# Editing a minibinder against a META domain protein

The target is a META domain protein from Nereida, possibly one domain of a longer chain. The site consists mainly of strands and loops, and the binder is a helical protein of 79 residues.

Target: MCGGFYVCGAHKDMNCRHLPPNVSAVRCLHENRLPFVLCASLAACAANETITAYGAGDRVWRVSEINGAAFDAAATISFAAAGTVTGTAPCNTFTARQMAPYPWIELGPIAATKRACPDLAQETTFFETLSAVNTADVLGGTMILTAITDGETTAQMVLEAR

Starting binder: SEEAERLLRESLELVEKIEKASPEELKELMRQFLRVKKELEKMASKESAKKMLRIIIKLNKVPFKRELKELYVKVMAEQ

Structure prediction before any mutation:
Amino acid sequence: MCGGFYVCGAHKDMNCRHLPPNVSAVRCLHENRLPFVLCASLAACAANETITAYGAGDRVWRVSEINGAAFDAAATISFAAAGTVTGTAPCNTFTARQMAPYPWIELGPIAATKRACPDLAQETTFFETLSAVNTADVLGGTMILTAITDGETTAQMVLEAR
Amino acid sequence: SEEAERLLRESLELVEKIEKASPEELKELMRQFLRVKKELEKMASKESAKKMLRIIIKLNKVPFKRELKELYVKVMAEQ
């Protein structure tokens, strides 16, 4: 049985009695011995716990504010595929891994195309902010991504669902 | 709406209580907070949602934020 609150990190002796919010209980398959199956089970538990399952997965999110200022360039983010973040920054498209359980955000390296355009400075701000965020809060069609370090907000991004 | 504003005020009061709560009080306060959040989600305009999210962010700043977030997830699972 795979719990929702903790990563299913140990193989067959895992303490998986967690239920993520808004997700039905997931049973761990305790009889599987193959290393690939164990990796798949860990990925499935982590993917079921990510922001995709907590109100973000069926929407494309447009960036409306960064650090309290209106963000006038076009930028969107999708969480539709669990464990992955994709989107369109002002000049480039991008993708990153995101396996942290909601409400945390821990992006892996951002892979982006390398086009220049007039909004490149705004794109730099977008990627710097996105790389720094570590928490997400979703309510209806509004999302706020926040970087909080030592109790201080150091970056923030507001997004609206399309 | 006036109901949304009432829920926002209640949320702020709950955050203030949570910031000062003993460990014994936190679980019930989190249940109350999550109930208010659920009610607001049913009726929130985009502006009310932004206001509520800014209130929720105050909880992310407490020194025990990791423990509080773990409790949040635990309480969500009980419902």
């Amino acid at each position: 049985m795979c719990g929702g609150f903790y990563v299913c990190g140990a193989h067959k002796d895992m303490n998986c009695r967690h239920l993520p919010p808004n997700v039905s209980a997931v049973r761990c398959l305790h009889e599987n011995r193959l290393p690939f199956v164990l990796c798949a089970s860990l990925a499935a538990c982590a993917a079921n716990e990510t922001i995709t399952a907590y109100g973000a997965g069926d929407r494309v999110w447009r960036v409306s504010e960064i650090n309290g200022a209106a963000f006038d360039a076009a930028a969107t983010i999708s969480f539709a595929a669990a464990g992955t973040v994709t989107g369109t920054a002002p000049c480039n498209t991008f993708t990153a891994r995101q396996m942290a359980p909601y409400p945390w955000i821990e992006l892996g390296p951002i892979a982006a195309t390398k086009r220049a355009c007039p909004d490149l400075a705004q794109e730099t701000t977008f990627f710097e902010t996105l790389s720094a965020v570590n928490t997400a809060d979703v309510l209806g069609g509004t999302m706020i991504l926040t970087a909080i370090t030592d109790g201080e907000t150091t970056a923030q991004m507001v997004l609206e669902a399309r | 709406s006036e109901e949304a504003e009432r829920l926002l005020r209640e949320s702020l009061e709950l955050v203030e209580k949570i910031e000062k709560a003993s460990p014994e009080e936190l679980k019930e306060l989190m249940r109350q907070f999550l109930r208010v959040k659920k009610e607001l989600e049913k009726m929130a305009s985009k502006e009310s949602a932004k206001k509520m999210l800014r209130i929720i962010i105050k909880l992310n700043k407490v020194p025990f934020k990791r423990e509080l977030k773990e409790l949040y997830v635990k309480v969500m699972a009980e419902q």

All structures here come from modelling, and every effect on binding is computed from them rather than measured. Each trial edits the template, the best design so far. Edited residues are always the binder's, and the partners they contact are the target's.

## Trial 1: p.Met30Ile + p.Lys69Glu + p.Ala77Val

Lys69, in helix 4, packs against target Pro103 and Trp104 and forms a salt bridge with Asp137. Met30 and Ala77 have no steady partner. For binding, keep or toss?

Prediction: Toss; binding worsens. No reliable pose emerges. Glu69 may repel Asp137, though the edits are not tested separately.

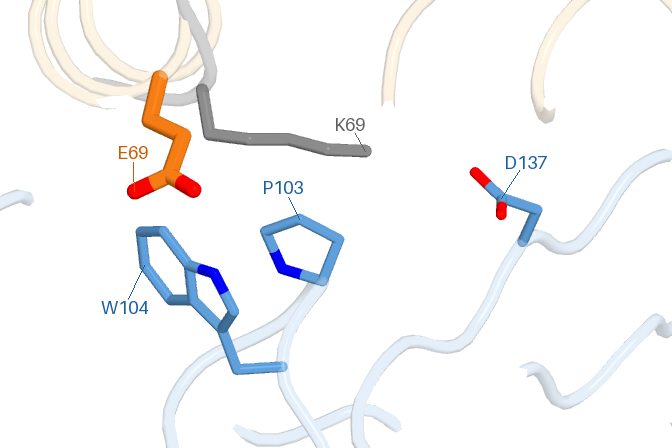
p.Lys69Glu overlaid on the earlier pose near target Pro103, Trp104 and Asp137, with the old side chain gray, the new one orange and target residues blue. Here and below, any dashes link polar atoms that lie close in one sampled model; the text counts only contacts that most of the models share.

## Trial 2: p.Asn60Thr

Asn60, in helix 3, hydrogen-bonds to target Asp137 and rests against Ile148. Is threonine worth trying?

Prediction: Probably not; binding falls. The binder's placement becomes uncertain. Threonine is shorter and branches near the backbone, so it may reach the target poorly and strain the helix.

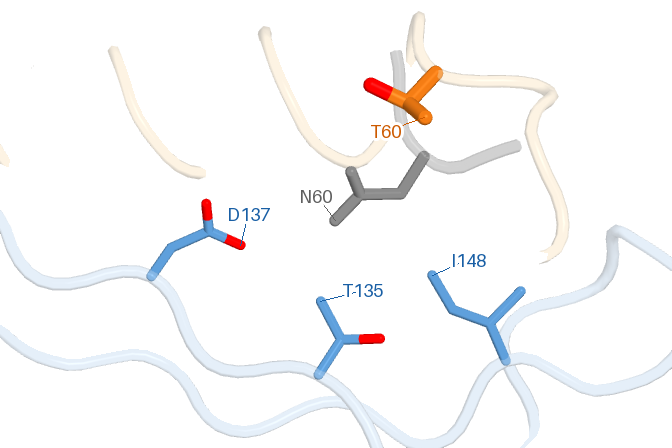
p.Asn60Thr with target Thr135, Asp137 and Ile148.

## Trial 3: p.Met52Phe + p.Leu53Ala + p.Phe64Met

In helix 3, Met52 touches target Leu139, while Leu53 covers Asp137 to Leu139 and Thr142 to Ile144. Phe64 has no steady partner. Is binding preserved?

Prediction: Preserved and improved; this becomes the template. Phe52 touches Asp137 and Leu139, Ala53 keeps only Ile144, and Met64 stays unengaged. The pose shifts, and binder Lys37 gains a hydrogen bond to Tyr102 and a salt bridge with Asp137, while Asn60 loses its hydrogen bond. The reseating may explain the gain, but no single edit can be credited.

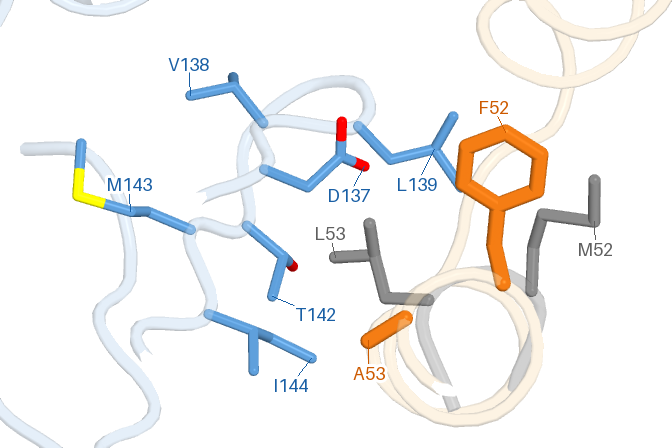
p.Leu53Ala and p.Met52Phe with target Asp137, Leu139 and Ile144.

## Trial 4: p.Glu41Tyr + p.Ala44Val + p.Ile56Lys

Glu41 in helix 2 and Ala44 in the following loop touch target Leu139; Ile56 in helix 3 touches Asp137. With budget only for improvements, does this variant qualify?

Prediction: It doesn't; binding drops sharply. No dependable complex forms. Lysine could pair with Asp137, but the larger side chains may crowd Leu139.

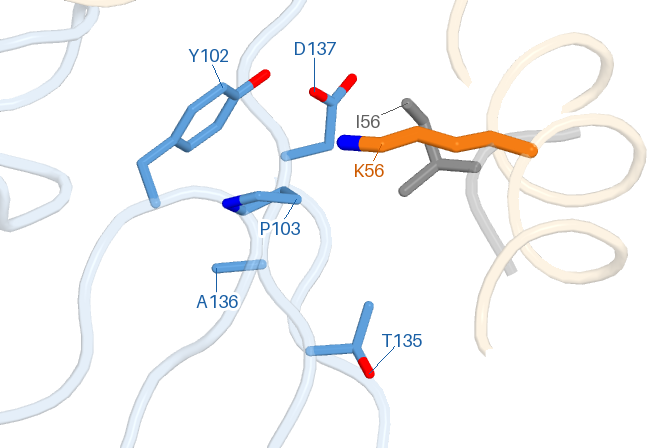
p.Ile56Lys overlaid on the earlier pose near target Tyr102, Thr135 and Asp137.

## Trial 5: p.Ala53Arg + p.Lys61Arg + p.Tyr72Phe

Ala53 touches target Ile144, Lys61 hydrogen-bonds to the Gly151 backbone, and Tyr72 in helix 4 lies against Tyr102 and Pro103. Suppose these edits were introduced. What would happen?

Prediction: Binding would probably weaken greatly. The pose is unresolved. A long, charged arginine facing hydrophobic Ile144 is one plausible cause.

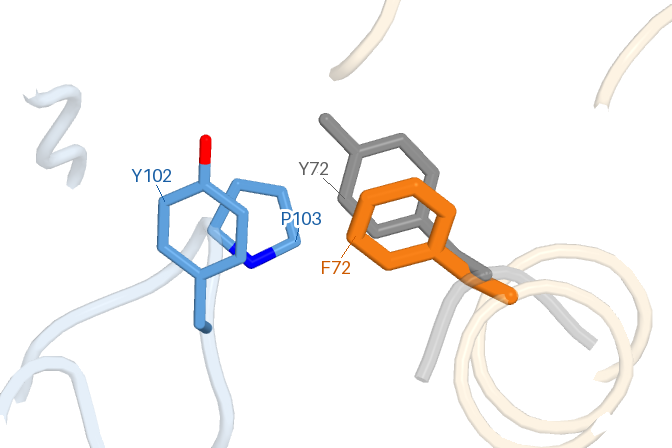
p.Tyr72Phe overlaid on the earlier pose beside target Tyr102 and Pro103.

## Trial 6: p.Ile57Val

Ile57, in helix 3, contacts target Thr146 and Ile148. Does valine favour or disfavour binding?

Prediction: It favours binding and joins the template. Val57 keeps Ile148, while binder Lys46 gains Val158 and Asn60 gains Ile148. Other contacts lapse, including Lys61's hydrogen bond. Trimming one methyl group may let the helix settle more comfortably.

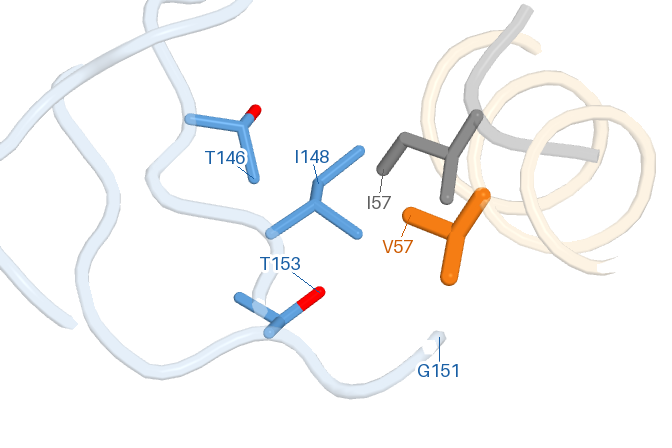
p.Ile57Val with target Thr146 and Ile148.

## Trial 7: p.Ala53Leu

Ala53 touches only target Ile144, and this edit restores the starting leucine. Keep or toss?

Prediction: Toss; binding worsens greatly. Leu53 regains its broad footprint, but the pose shifts, Lys37 loses its bonds to Tyr102 and Asp137, and Ala44 leaves Leu139. In this template, the added bulk seems to force a less favourable seating.

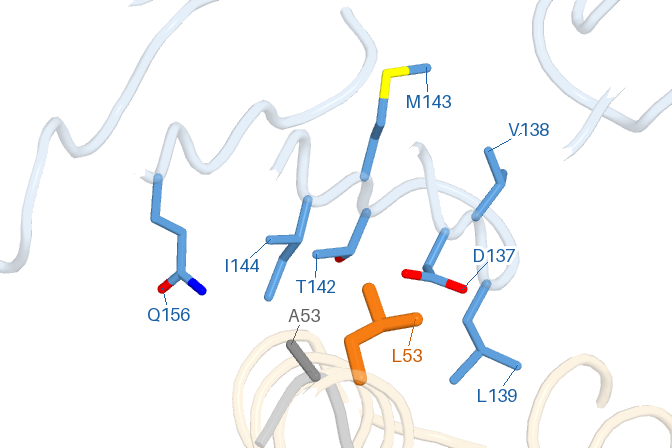
p.Ala53Leu with target Asp137 to Leu139 and Thr142 to Ile144.

## Trial 8: p.Lys37Ile + p.Lys50Arg + p.Ala53Asn

Lys37, in helix 2, bonds to target Tyr102, Asp137 and the Val138 backbone, and touches Leu139. Lys50 pairs with Glu65 and, like Ala53, touches Ile144. Are these edits worth making?

Prediction: Probably not; binding falls steeply. No convincing pose remains. Isoleucine cannot make Lys37's polar bonds, and asparagine may suit Ile144 poorly; either could contribute.

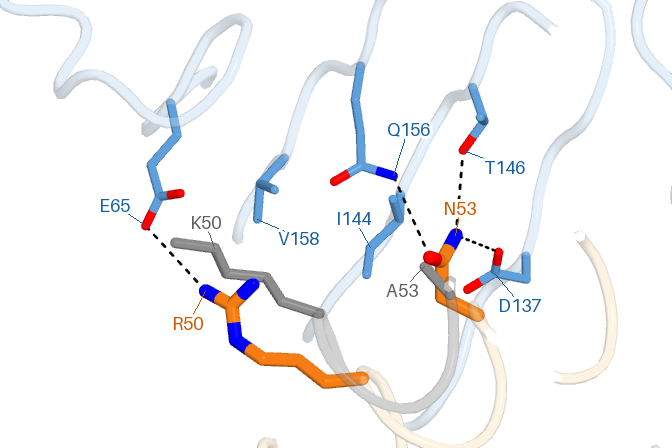
p.Ala53Asn and p.Lys50Arg with target Glu65, Asp137 and Ile144.

## Trial 9: p.Ala44Leu

Ala44 sits in the loop between helices 2 and 3, against target Leu139. Does binding survive this edit?

Prediction: No, it is greatly reduced. The binder finds no reliable placement. Two leucines can pack well, but this tight turn probably lacks the room.

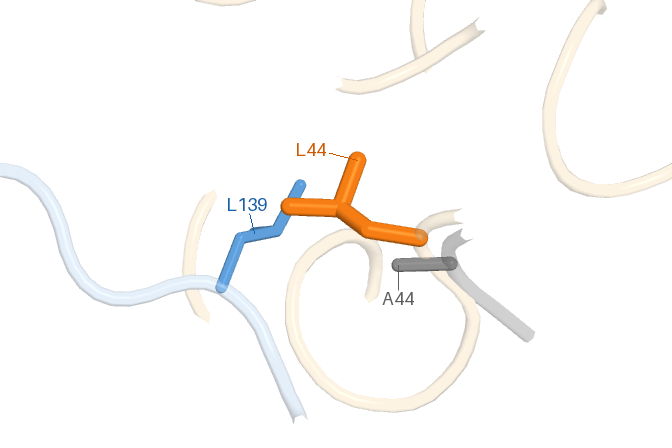
p.Ala44Leu overlaid on the earlier pose beside target Leu139.

## Trial 10: p.Lys37Met + p.Asn60His + p.Lys69Glu

Lys37 bonds to target Tyr102, Asp137 and Val138; Asn60 touches Ile148, and Lys69 touches Trp104. If only improvements earn a place, does this variant qualify?

Prediction: It doesn't; binding goes far down. The complex is poorly defined. Removing two positive charges and adding a negative one probably sits badly near Asp137, although His60 may also matter.

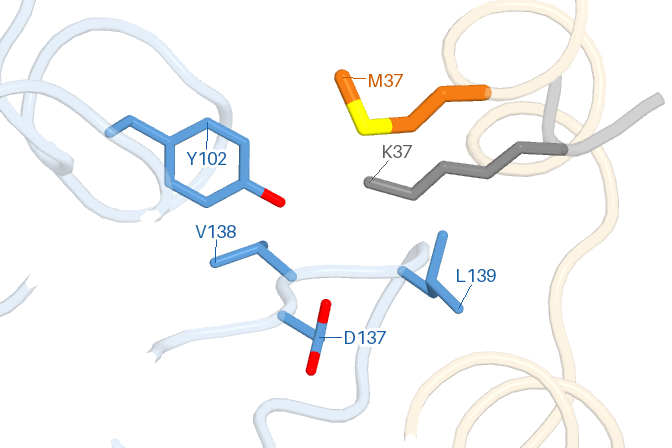
p.Lys37Met with target Tyr102, Asp137, Val138 and Leu139.

## Trial 11: p.Pro63Ala

Pro63, in helix 3, makes no steady target contact. What would alanine do to binding?

Prediction: It would likely improve it greatly, and the edit enters the template. Ala63 packs against Trp104, binder Glu41 gains a hydrogen bond to the Gly140 backbone, and Ile56 and Val57 regain Asp137 and Thr146. Alanine restores the backbone NH that proline lacks, which may let the helix fit the target better.

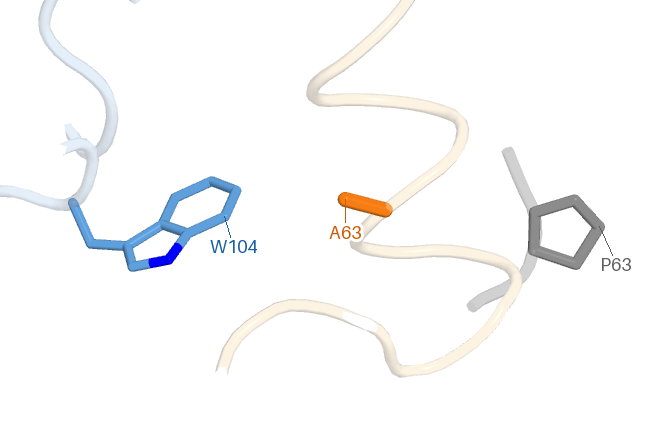
p.Pro63Ala beside target Trp104, with the old binder overlaid on the new pose.

## Trial 12: p.Leu40Met + p.Lys50Ser + p.Ala63Arg

Leu40 in helix 2 touches target Leu139, Lys50 pairs with Glu65, and Ala63 meets Trp104. Do these edits favour or disfavour binding?

Prediction: They strongly disfavour it. No trustworthy pose results. Serine cannot form the salt bridge, and arginine may fit awkwardly beside Trp104, but their effects cannot be separated.

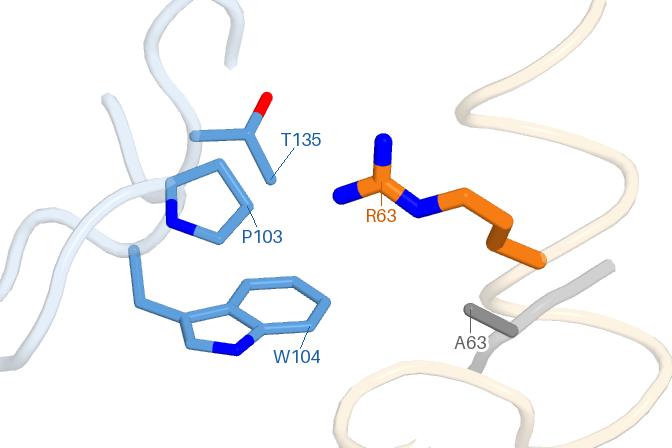
p.Ala63Arg with target Pro103, Trp104 and Thr135.

## Trial 13: p.Ala44Thr + p.Phe52Tyr + p.Glu70Ala

Ala44 touches target Leu139, Phe52 touches Asp137 and Leu139, and Glu70 has no steady partner. Keep or toss?

Prediction: Toss; binding is much worse. Thr44 adds a hydrogen bond to the Leu139 backbone, and Tyr52 keeps both contacts. However, Lys37 loses its salt bridge and Glu41 loses Gly140. The new polar groups may unsettle the fit around Leu139.

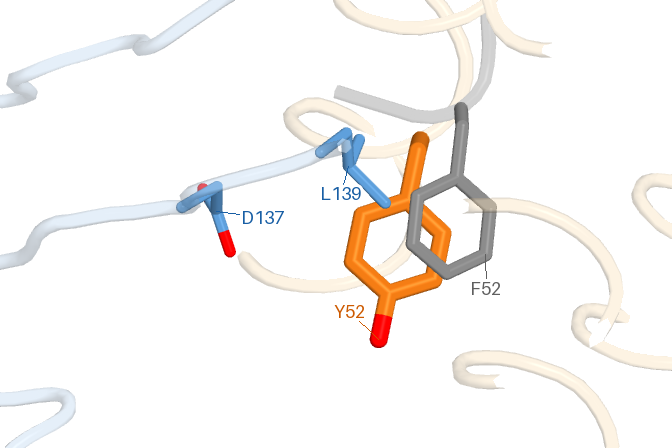
p.Phe52Tyr with target Asp137 and Leu139.

## Trial 14: p.Leu26Ala + p.Ala63Leu + p.Glu70Asp

Ala63 rests against target Trp104; Leu26 and Glu70 have no steady partners. Is this combination worth it?

Prediction: Not for binding; little change is expected, and the template stays. Leu63 still meets Trp104, while gains and losses elsewhere appear to balance. Position 63 seems to tolerate a larger hydrophobic side chain.

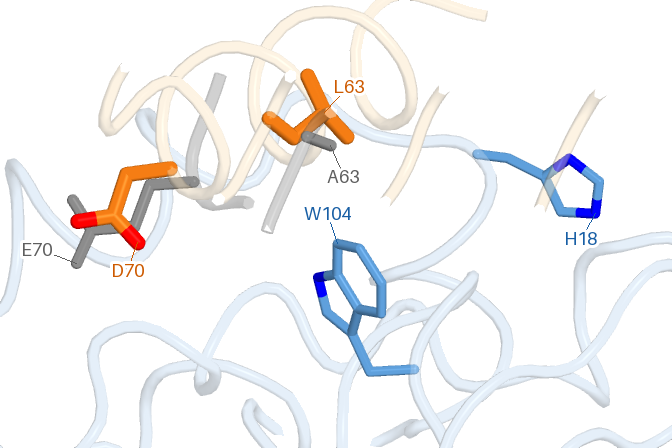
p.Ala63Leu and p.Glu70Asp with target His18 and Trp104.

## Trial 15: p.Tyr72Ala

Tyr72 packs against target Pro103 and Trp104. Is binding preserved with alanine?

Prediction: No, it is much reduced. Ala72 retains only Trp104, the pose shifts, and distant Glu41 loses Gly140. The tyrosine's broad ring probably steadies the whole binder against this target loop.

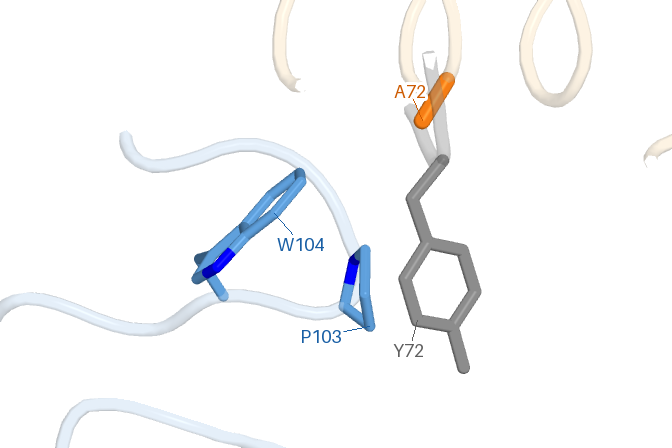
p.Tyr72Ala with target Pro103 and Trp104.

## Trial 16: p.Glu41Pro

Glu41 touches target Leu139 and Gly140 and hydrogen-bonds to the Gly140 backbone. On a budget reserved for gains, does proline qualify?

Prediction: It doesn't; binding falls heavily. The model settles on no clear pose. Proline has no polar side chain and probably distorts the end of helix 2.

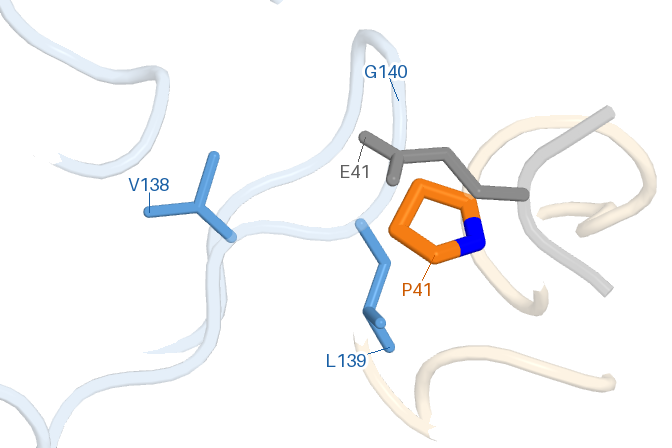
p.Glu41Pro with target Val138, Leu139 and Gly140.

## Trial 17: p.Ala49Asp + p.Met64Phe + p.Tyr72Leu

Ala49, in helix 3, touches target Leu139 and Thr142. Met64 contacts Trp104 and Ile148, and Tyr72 contacts Pro103 and Trp104. What would these edits do?

Prediction: Binding would probably weaken severely. The docking is uncertain. Aspartate may bury a charge against Leu139, while the other edits reshape the packing around Trp104; the cause is not isolated.

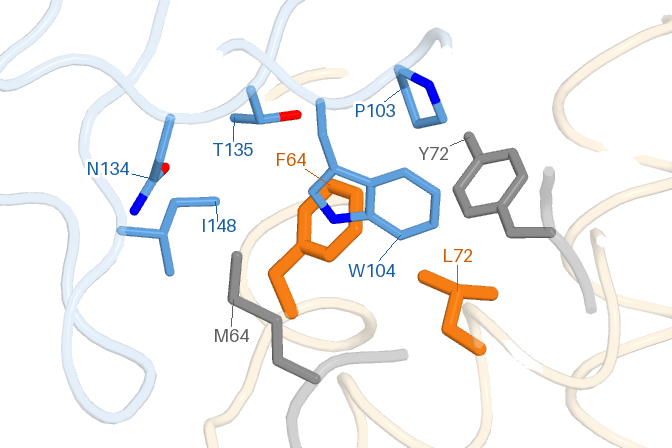
p.Met64Phe and p.Tyr72Leu with target Pro103, Trp104 and Ile148.

## Trial 18: p.Leu34Phe + p.Leu40Phe + p.Ala53Leu

Leu34 in helix 2 has no steady partner, Leu40 touches target Leu139, and Ala53 touches Ile144. Does this set favour or disfavour binding?

Prediction: It favours binding and becomes the template. Phe34 stays unengaged, Phe40 keeps Leu139, and Leu53 covers Asp137 to Leu139, Thr142 and Ile144. Asn60 regains its hydrogen bond to Asp137, while Lys37 loses its bonds to Tyr102 and Asp137, and Ala44 leaves Leu139. Similar losses accompanied the drop in trial 7, so they do not explain the difference. The new phenylalanines or the intervening p.Pro63Ala may help accommodate leucine.

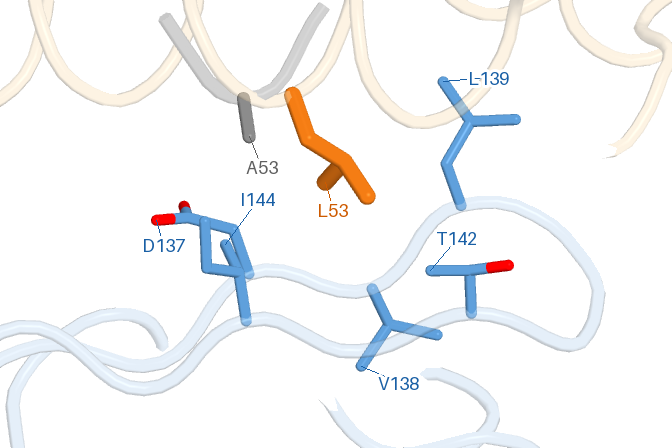
p.Ala53Leu with target Asp137, Val138, Leu139, Thr142 and Ile144.

## The final design

The best design is that of trial 18, predicted to bind far better than the start, with a confidently modelled interface. It carries p.Leu34Phe + p.Leu40Phe + p.Met52Phe + p.Ile57Val + p.Pro63Ala + p.Phe64Met, with position 53 back to leucine.

Final binder: SEEAERLLRESLELVEKIEKASPEELKELMRQFFRVKKEFEKMASKESAKKFLRIIVKLNKVAMKRELKELYVKVMAEQ

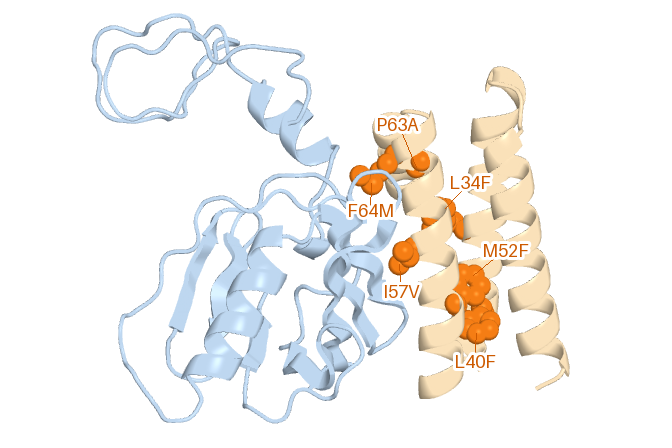
The final complex, with the target pale blue, the binder pale orange and side chains that differ from the start as orange spheres.

## What this target wants

The predictions favour hydrophobic cover over two target patches. Around Leu139 and Ile144, the binder supplies Phe40, Phe52, Leu53 and Val57; whether alanine or leucine suits position 53 depends on the rest of the design. Around Pro103 and Trp104, it supplies Ala63, Met64, Lys69 and the large ring of Tyr72.

Polar side chains complete the modelled interface: binder Lys37 and Glu41 bond to the target backbone at Val138 and Gly140, Lys50 pairs with Glu65, Asn60 bonds to Asp137, and Lys61 to Thr153.

Single edits argue against proline at binder positions 41 and 63, leucine at 44, threonine at 60 and alanine at 72. Combined edits suggest, less firmly, keeping Ala44 and the lysines at 37, 50 and 69, and avoiding polar or charged side chains at 49 and 53.